Scientist: An exposed tryptophan marks the site on our target, a carrier domain-containing protein from Actinomycetes. The target sequence is: MEANELKSVESTVLEAWCGALGLDVVAPDVPFAALGGDSMRAVRVLSRLWRELGVELPVHTLGNDTTAAELATAVRAHMSGPTA

The starting design is a 93-residue minibinder: PSEIERLEKRFYEALEILIKNGDPALPEKIIYKQASIFDNIEELSEKEFEKEMKELEKIFKKHESKLSKESRKAIKEIIKVLRKLFKLKKKAQ

This is the structural model for those sequences.
């Protein structure tokens, strides 16, 4: 598996974060709240992921302490299915 | 604050109630649909807005009997606010 395929989900998440936060770039390891995120901006991110990727993540998946990298991991897990 | 700003605050407050309530009967797609309509409200034609609202109301109706009173109240508030916002933003255009 190429590193670029892993980053394609991360890039989508980062674009959603940039859109919701009004930023041009977001470091993937910084907590959402530290970048000005709040519960409403989190819903905007998840709503965009729902529209673009078809993933219906639980609303609390993106919390104050969640990083974009962690959200990308949750998205990939969701896309692989909930069963082990 | 303007009437639009007051309505936007009402939207955010009602949506936050839905998020914080943690109602197990609440499908996440209703939250995401509401946020999507709000974010795109200035870009929607009247026909598109009514289609989006009809879809939202269909989801609400399907789940309404299982939702908590607080969730039903919040969703009804959001529906009312979205319709008022659309009217005001359309008139301002």
């Amino acid at each position: 598996m190429e590193a670029n395929e892993l980053k394609s989900v991360e890039s989508t998440v980062l674009e959603a974060w940039c859109g919701a936060l009004g930023l041009d770039v977001v470091a993937p390891d910084v907590p959402f709240a530290a970048l000005g995120g709040d519960s409403m901006r989190a819903v905007r991110v998840l709503s965009r992921l729902w529209r673009e990727l078809g993933v219906e993540l639980p609303v609390h998946t993106l919390g104050n302490d969640t990083t974009a990298a962690e959200l990308a991991t949750a998205v990939r897990a969701h896309m692989s299915g909930p069963t082990a | 604050p303007s009437e639009i700003e007051r309505l936007e605050k009402r939207f955010y407050e009602a949506l936050e109630i839905l998020i914080k309530n943690g109602d197990p009967a609440l499908p996440e797609k209703i939250i995401y649909k509401q946020a999507s309509i709000f974010d795109n409200i200035e870009e929607l034609s009247e026909k598109e807005f009514e289609k989006e609202m009809k879809e939202l109301e269909k989801i609400f109706k399907k789940h309404e009997s299982k939702l908590s009173k607080e969730s039903r109240k919040a969703i009804k508030e959001i529906i009312k606010v979205l319709r008022k916002l659309f009217k005001l933003k359309k008139k301002a255009q």

Colleague: That tryptophan is W50, on a helical stretch running from S39 to R51, beside a loop that includes E56 to V59. All the structures and outcomes here are computed, with no experimental check.

Scientist: Take Y to L at binder position 32 with A to K at position 35. Y32 rests against target L46, S47 and W50 and hydrogen-bonds to S47 and the L57 backbone, while A35 grazes V43 and S47. Does the pair make association less stable?

Colleague: Yes, predicted association is less stable, and no reliable pose emerges. Losing the aromatic ring or crowding in a lysine could each be responsible.

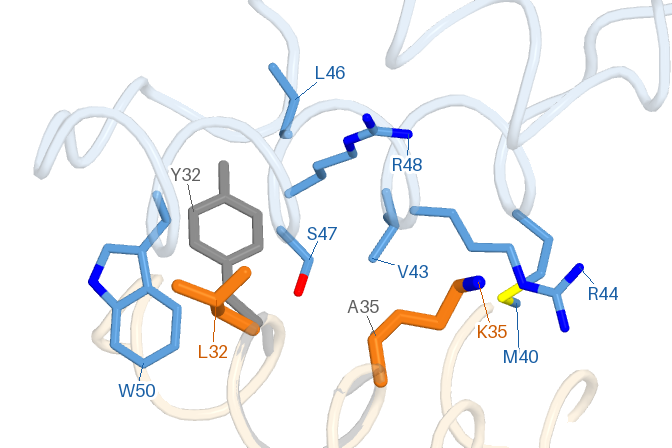
Y to L at position 32 and A to K at position 35 are overlaid on the earlier pose near target V43, S47 and W50, with old side chains gray, new ones orange and target residues blue. In every panel, a dashed line is a polar contact in that particular model; the text follows the consensus of the predictions, so the two can differ.

Scientist: Binder P27, in a loop, only brushes target E56. Would P to V at position 27 bind less well than the incumbent, our best design so far?

Colleague: Yes, less well in the prediction, with no dependable placement. Proline restricts the backbone, so it may shape the loop leading into helix 2.

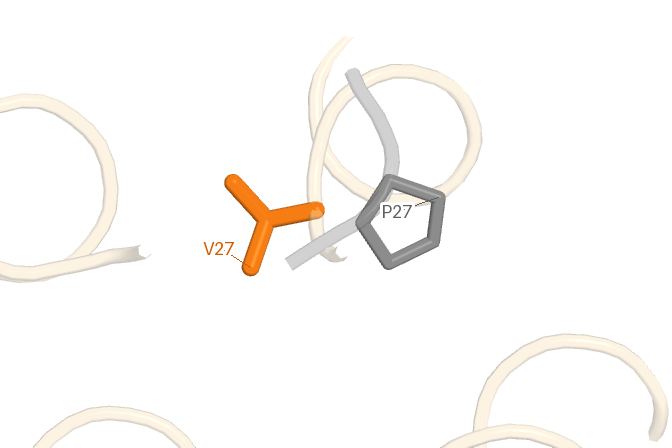
P to V at position 27 is overlaid on the earlier pose, with no target residue near enough to draw.

Scientist: S36, on binder helix 2, hydrogen-bonds to target R51. Is S to D at position 36 an upgrade or a downgrade?

Colleague: Neither; it is a predicted sideways move and is not kept. D36 forms a salt bridge with R51, and binder E16 and E28 gain hydrogen bonds to target S39 and the V59 backbone. The cost of stripping water from aspartate may offset those gains.

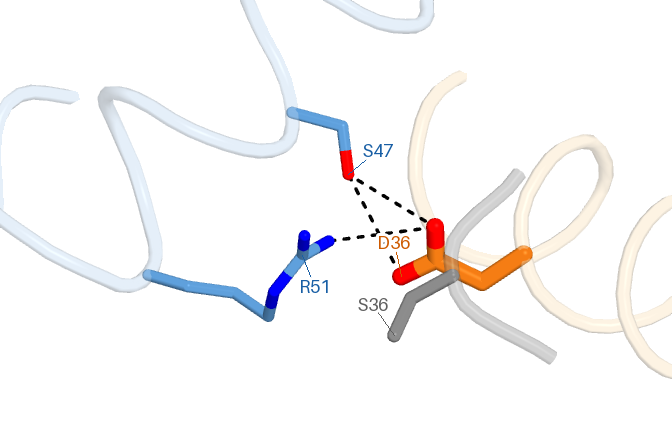
S to D at position 36 is shown with target S47 and R51.

Scientist: Further along helix 2, D39 lies against target R44 in a salt bridge. Should I prioritize D to Q at position 39?

Colleague: No, deprioritize it; computed binding falls and the pose becomes uncertain. Neutral glutamine probably cannot replace the attraction between opposite charges.

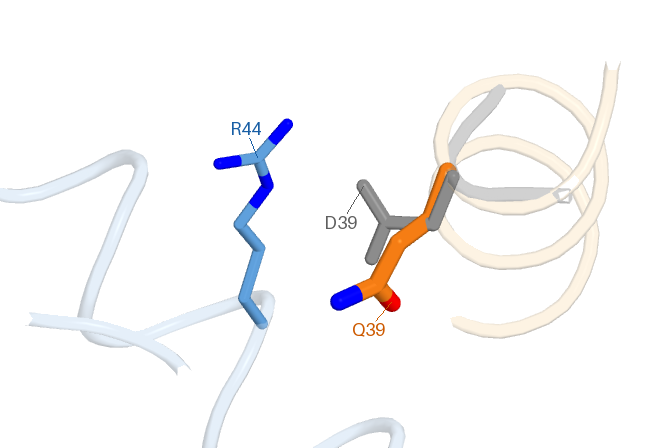
D to Q at position 39 is overlaid on the earlier pose beside target R44.

Scientist: I31, also on helix 2, nestles against target V43 and V59. Does I to F at position 31 destabilize the association?

Colleague: Yes, the modelled association is less stable, without a trustworthy pose. A rigid ring may be too bulky for the space by those valines.

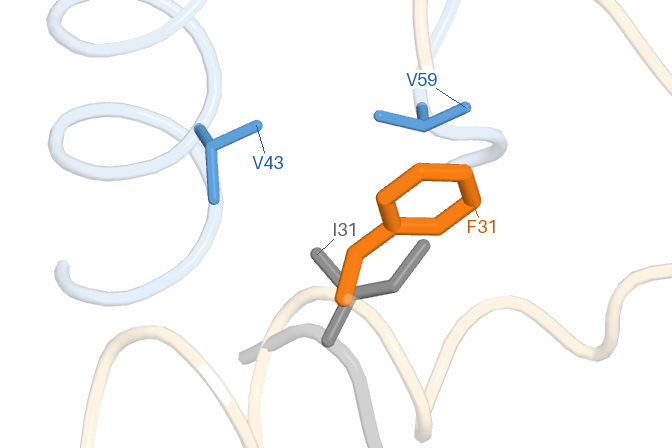
I to F at position 31 is shown with target V43 and V59.

Scientist: E28, at the start of helix 2, contacts target E56, P58 and V59, its charge close to that of E56. Would E to S at position 28 bind less well than the incumbent?

Colleague: No, it is predicted to bind better, and it replaces the starting design as the incumbent. S28 makes a backbone hydrogen bond with E56 and bonds to the V59 backbone, while binder E16 gains a hydrogen bond to target S39. Relief of repulsion between the glutamates is the likely reason.

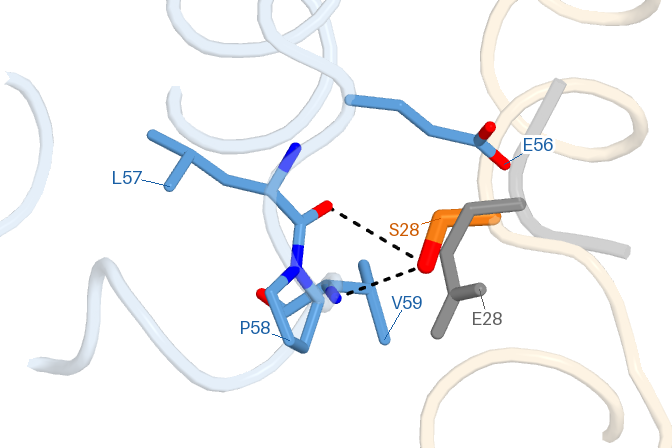
E to S at position 28 is shown with target E56, L57, P58 and V59.

Scientist: Binder F11 on helix 1 and F38 on helix 2 both skim target M40. Is F to Y at position 11 with F to G at position 38 an upgrade or a downgrade?

Colleague: A predicted downgrade. Neither new residue keeps a steady target contact. Binder S28 trades its hydrogen bond to V59 for another to E56, and S36 gains a backbone bond with target S47. Glycine may loosen the helix, though its effect is not isolated.

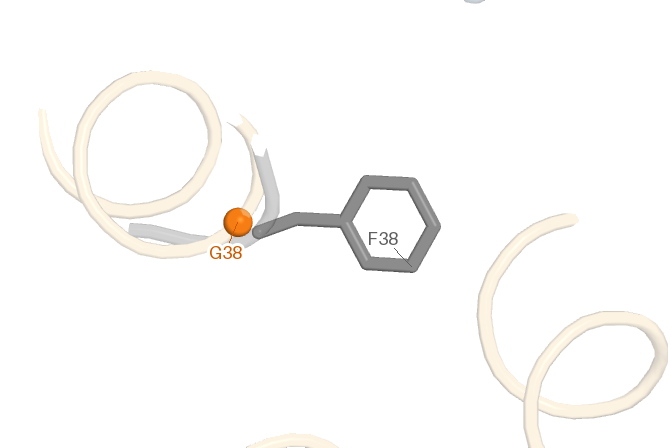
F to G at position 38 is shown with the old binder overlaid on the new pose and no target residue within drawing range.

Scientist: Back to binder P27 and its faint contact with target E56. Should I prioritize P to N at position 27?

Colleague: No, expected binding falls. N27 has no lasting target contact. Binder F11, Y32 and A35 gain packing, but I19 leaves target V43, and S28 and K29 lose hydrogen bonds to the target loop. As with valine, losing proline's rigidity may be the cost.

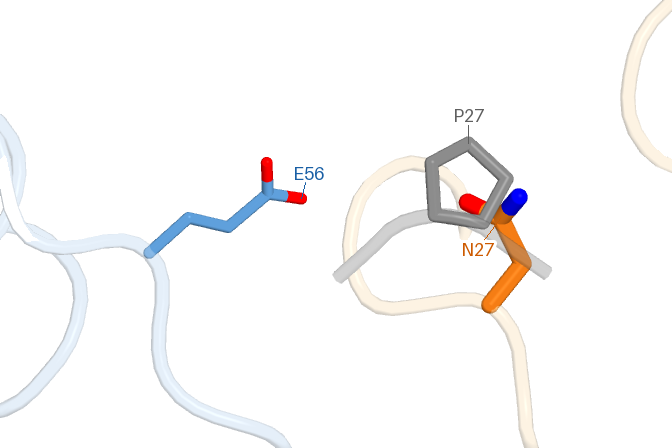
P to N at position 27 is shown with target E56.

Scientist: Does F to D at position 11 alone, replacing that light touch on target M40, make association less stable?

Colleague: Yes, computed stability drops. D11 makes no consistent target contact, and the interface otherwise offers little explanation. Perhaps phenylalanine supports the binder's own fold.

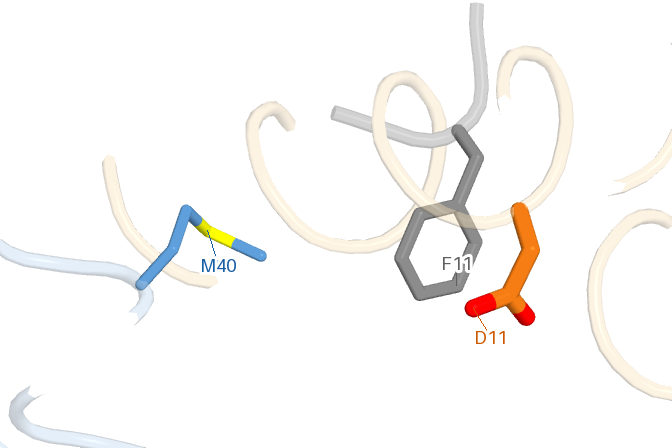
F to D at position 11 is shown with target M40.

Scientist: Its neighbour Y12 leans on target M40. Would Y to E at position 12 bind less well than the incumbent?

Colleague: No, about as well by prediction, so the incumbent stays. E12 still lies against M40. Binder S28 gains contact with target E56 but loses its V59 bond, and S36 hydrogen-bonds to target R51. The ring seems dispensable here.

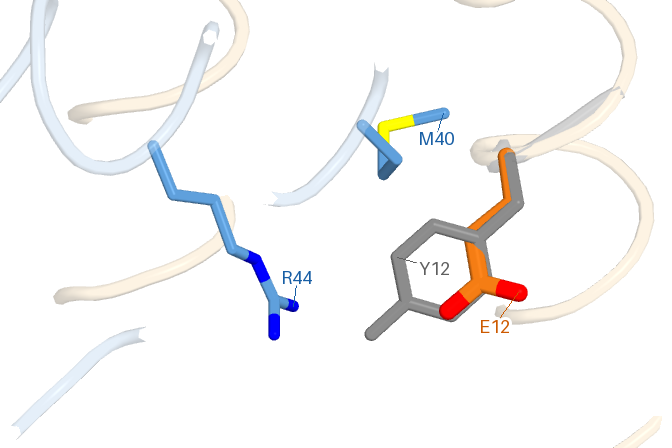
Y to E at position 12 is shown near target M40 and R44, with the old binder overlaid on the new pose.

Scientist: On helix 1, E16 hydrogen-bonds to target S39, while binder S28 bonds to E56 and V59. Is E to F at position 16 with S to T at position 28 an upgrade or a downgrade?

Colleague: A downgrade in modelled binding. Those bonds give way to packing, F16 on target M40 and T28 on E56. Binder I19 and S36 gain contacts, but I31 loses both target valines. The lost bonds or shifted packing may matter, and neither mutation can be blamed alone.

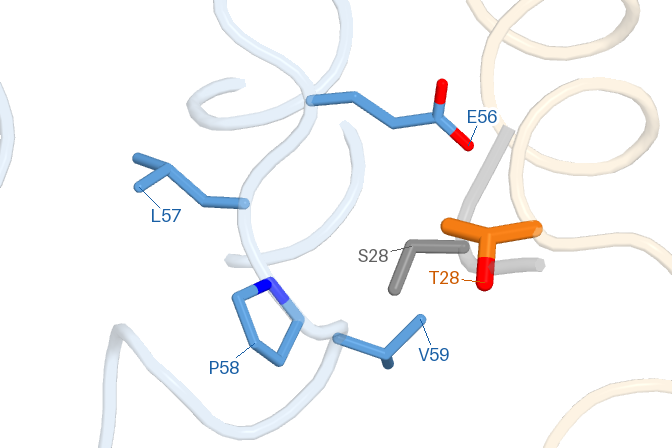
S to T at position 28 is shown with target E56, L57, P58 and V59.

Scientist: I19, on helix 1, contacts target V43 and V59 and has a backbone hydrogen bond with H60. Binder Y32 still covers L46, S47 and W50 and bonds to L57. Should I prioritize I to V at position 19 with Y to R at position 32?

Colleague: No, predicted binding falls sharply, leaving no credible pose. Shortening one side chain and charging the other probably disrupts the hydrophobic contact, though their shares are unknown.

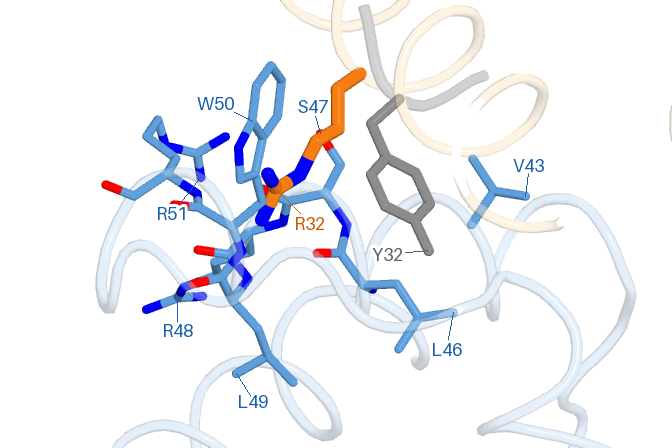
Y to R at position 32 is overlaid on the earlier pose near target L46, S47 and W50.

Scientist: Does S to W at position 28, where serine hydrogen-bonds to target E56 and V59, make association less stable?

Colleague: No, computed stability is about the same, and serine stays. W28 keeps the backbone bond with E56 and spreads along target E56 to V59, while binder I31 loses V59. This position apparently has room, and shedding the negative charge may matter more than size.

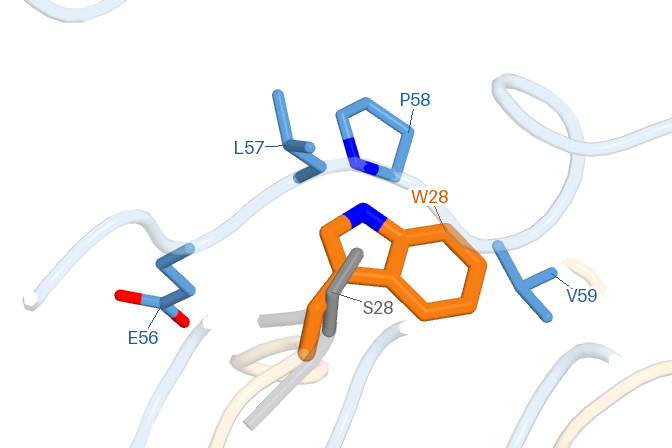
S to W at position 28 is shown with target E56, L57, P58 and V59.

Scientist: On helix 2, I31 sits against target V43 and V59, and K33 scarcely reaches W50. Would I to L at position 31 with K to M at position 33 bind less well?

Colleague: No, this variant is predicted to bind better and becomes the incumbent. L31 only grazes the valines, but M33 settles on W50. Binder S36 gains contacts with W50 and R51, and I19 with M40, although hydrogen bonds from E16 to target S39 and S28 to V59 disappear. Methionine suits an aromatic face, which may explain the gain, but no variant separates the mutations.

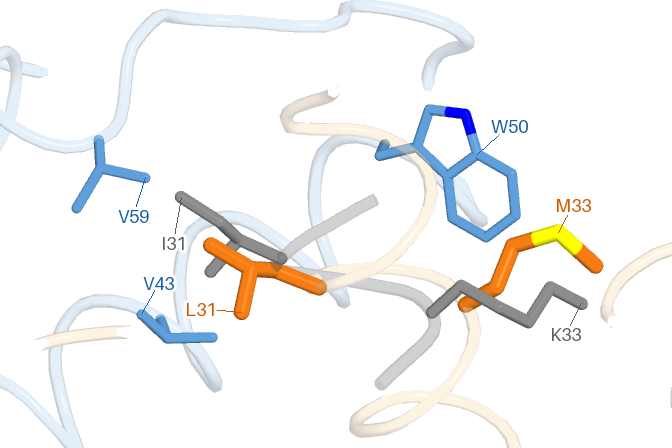
I to L at position 31 and K to M at position 33 are shown with target V43, W50 and V59.

Scientist: Binder I19 now rests on target S39, M40 and V43. Is I to R at position 19 an upgrade or a downgrade?

Colleague: A large predicted downgrade. R19 hydrogen-bonds to S39 and touches V59, but gives up M40 and V43. Binder E16, S28 and L31 gain contacts, while Y32 loses packing on the target loop and S36 on W50. New polar bonds probably cannot repay putting a charge on this hydrophobic patch.

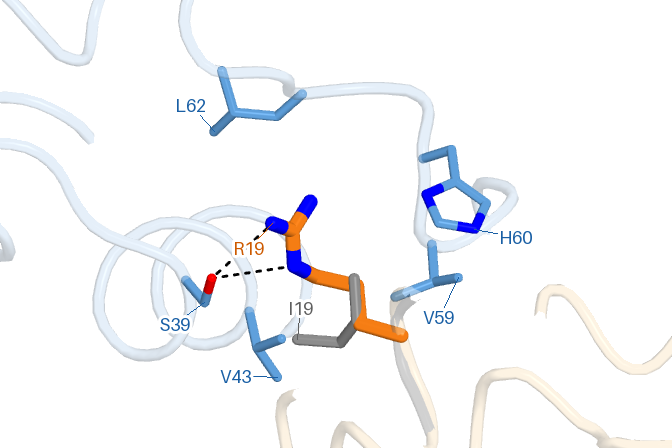
I to R at position 19 is shown near target S39, V43 and V59, with the old binder overlaid on the new pose.

Scientist: A35, on helix 2, hardly reaches target V43 and S47. Should I prioritize A to M at position 35?

Colleague: Yes, prioritize it; predicted binding rises, and the mutation is kept. M35 fits against target M40, V43, R44 and S47, apparently filling space that alanine leaves empty. Lysine is also long but carries a charge, and its variant lacks Y32 too, so that comparison is inconclusive.

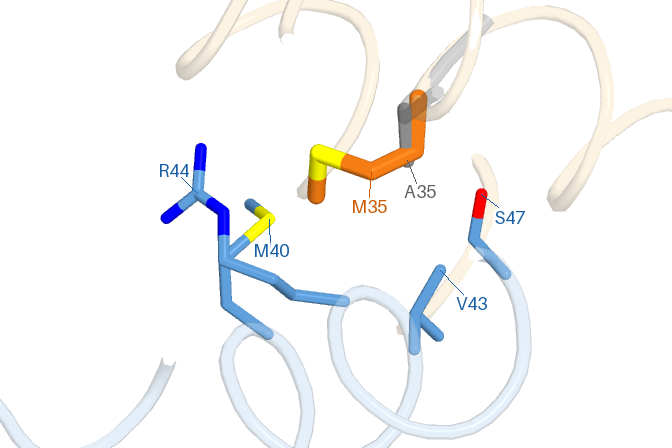
A to M at position 35 is shown with target M40, V43, R44 and S47.

Scientist: Which design is best overall?

Colleague: That variant, which is predicted to bind far better than the start, with a confidently modelled interface. It carries E to S at position 28, I to L at position 31, K to M at position 33 and A to M at position 35. Its sequence is: PSEIERLEKRFYEALEILIKNGDPALPSKILYMQMSIFDNIEELSEKEFEKEMKELEKIFKKHESKLSKESRKAIKEIIKVLRKLFKLKKKAQ

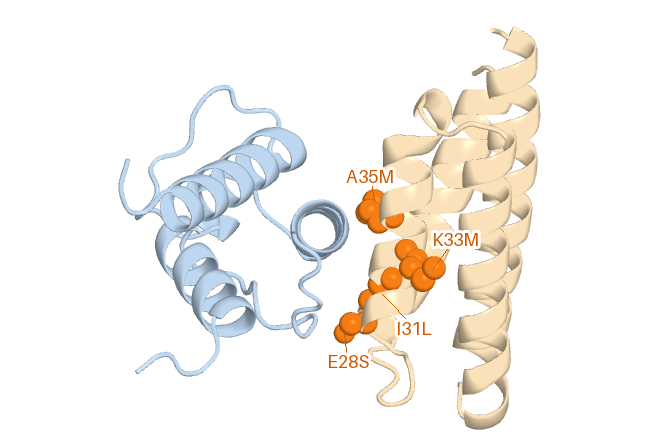
The final complex is shown with the target pale blue, the binder pale orange and side chains that differ from the start as orange spheres.

Scientist: So what does this target want from a binder?

Colleague: The predictions favor a hydrophobic centre with polar edges. Binder I19 and M35 cover target M40 and V43, helped by Y12, L15, E16 and L31. An aromatic Y32 spans target L46, S47 and W50 while hydrogen-bonding to the loop backbone, and nonpolar M33 joins K29 and S36 around W50. At the edges, acidic binder residues D39 and E52 pair with target R44 and R51, whereas position 28 does better uncharged beside target E56.

They also favor keeping binder P27 and F11, possibly for structural support, and allow some latitude at positions 12 and 36. They argue against arginine at 19, phenylalanine at 31, glutamine at 39 and, on the evidence of paired mutations only, replacing Y32.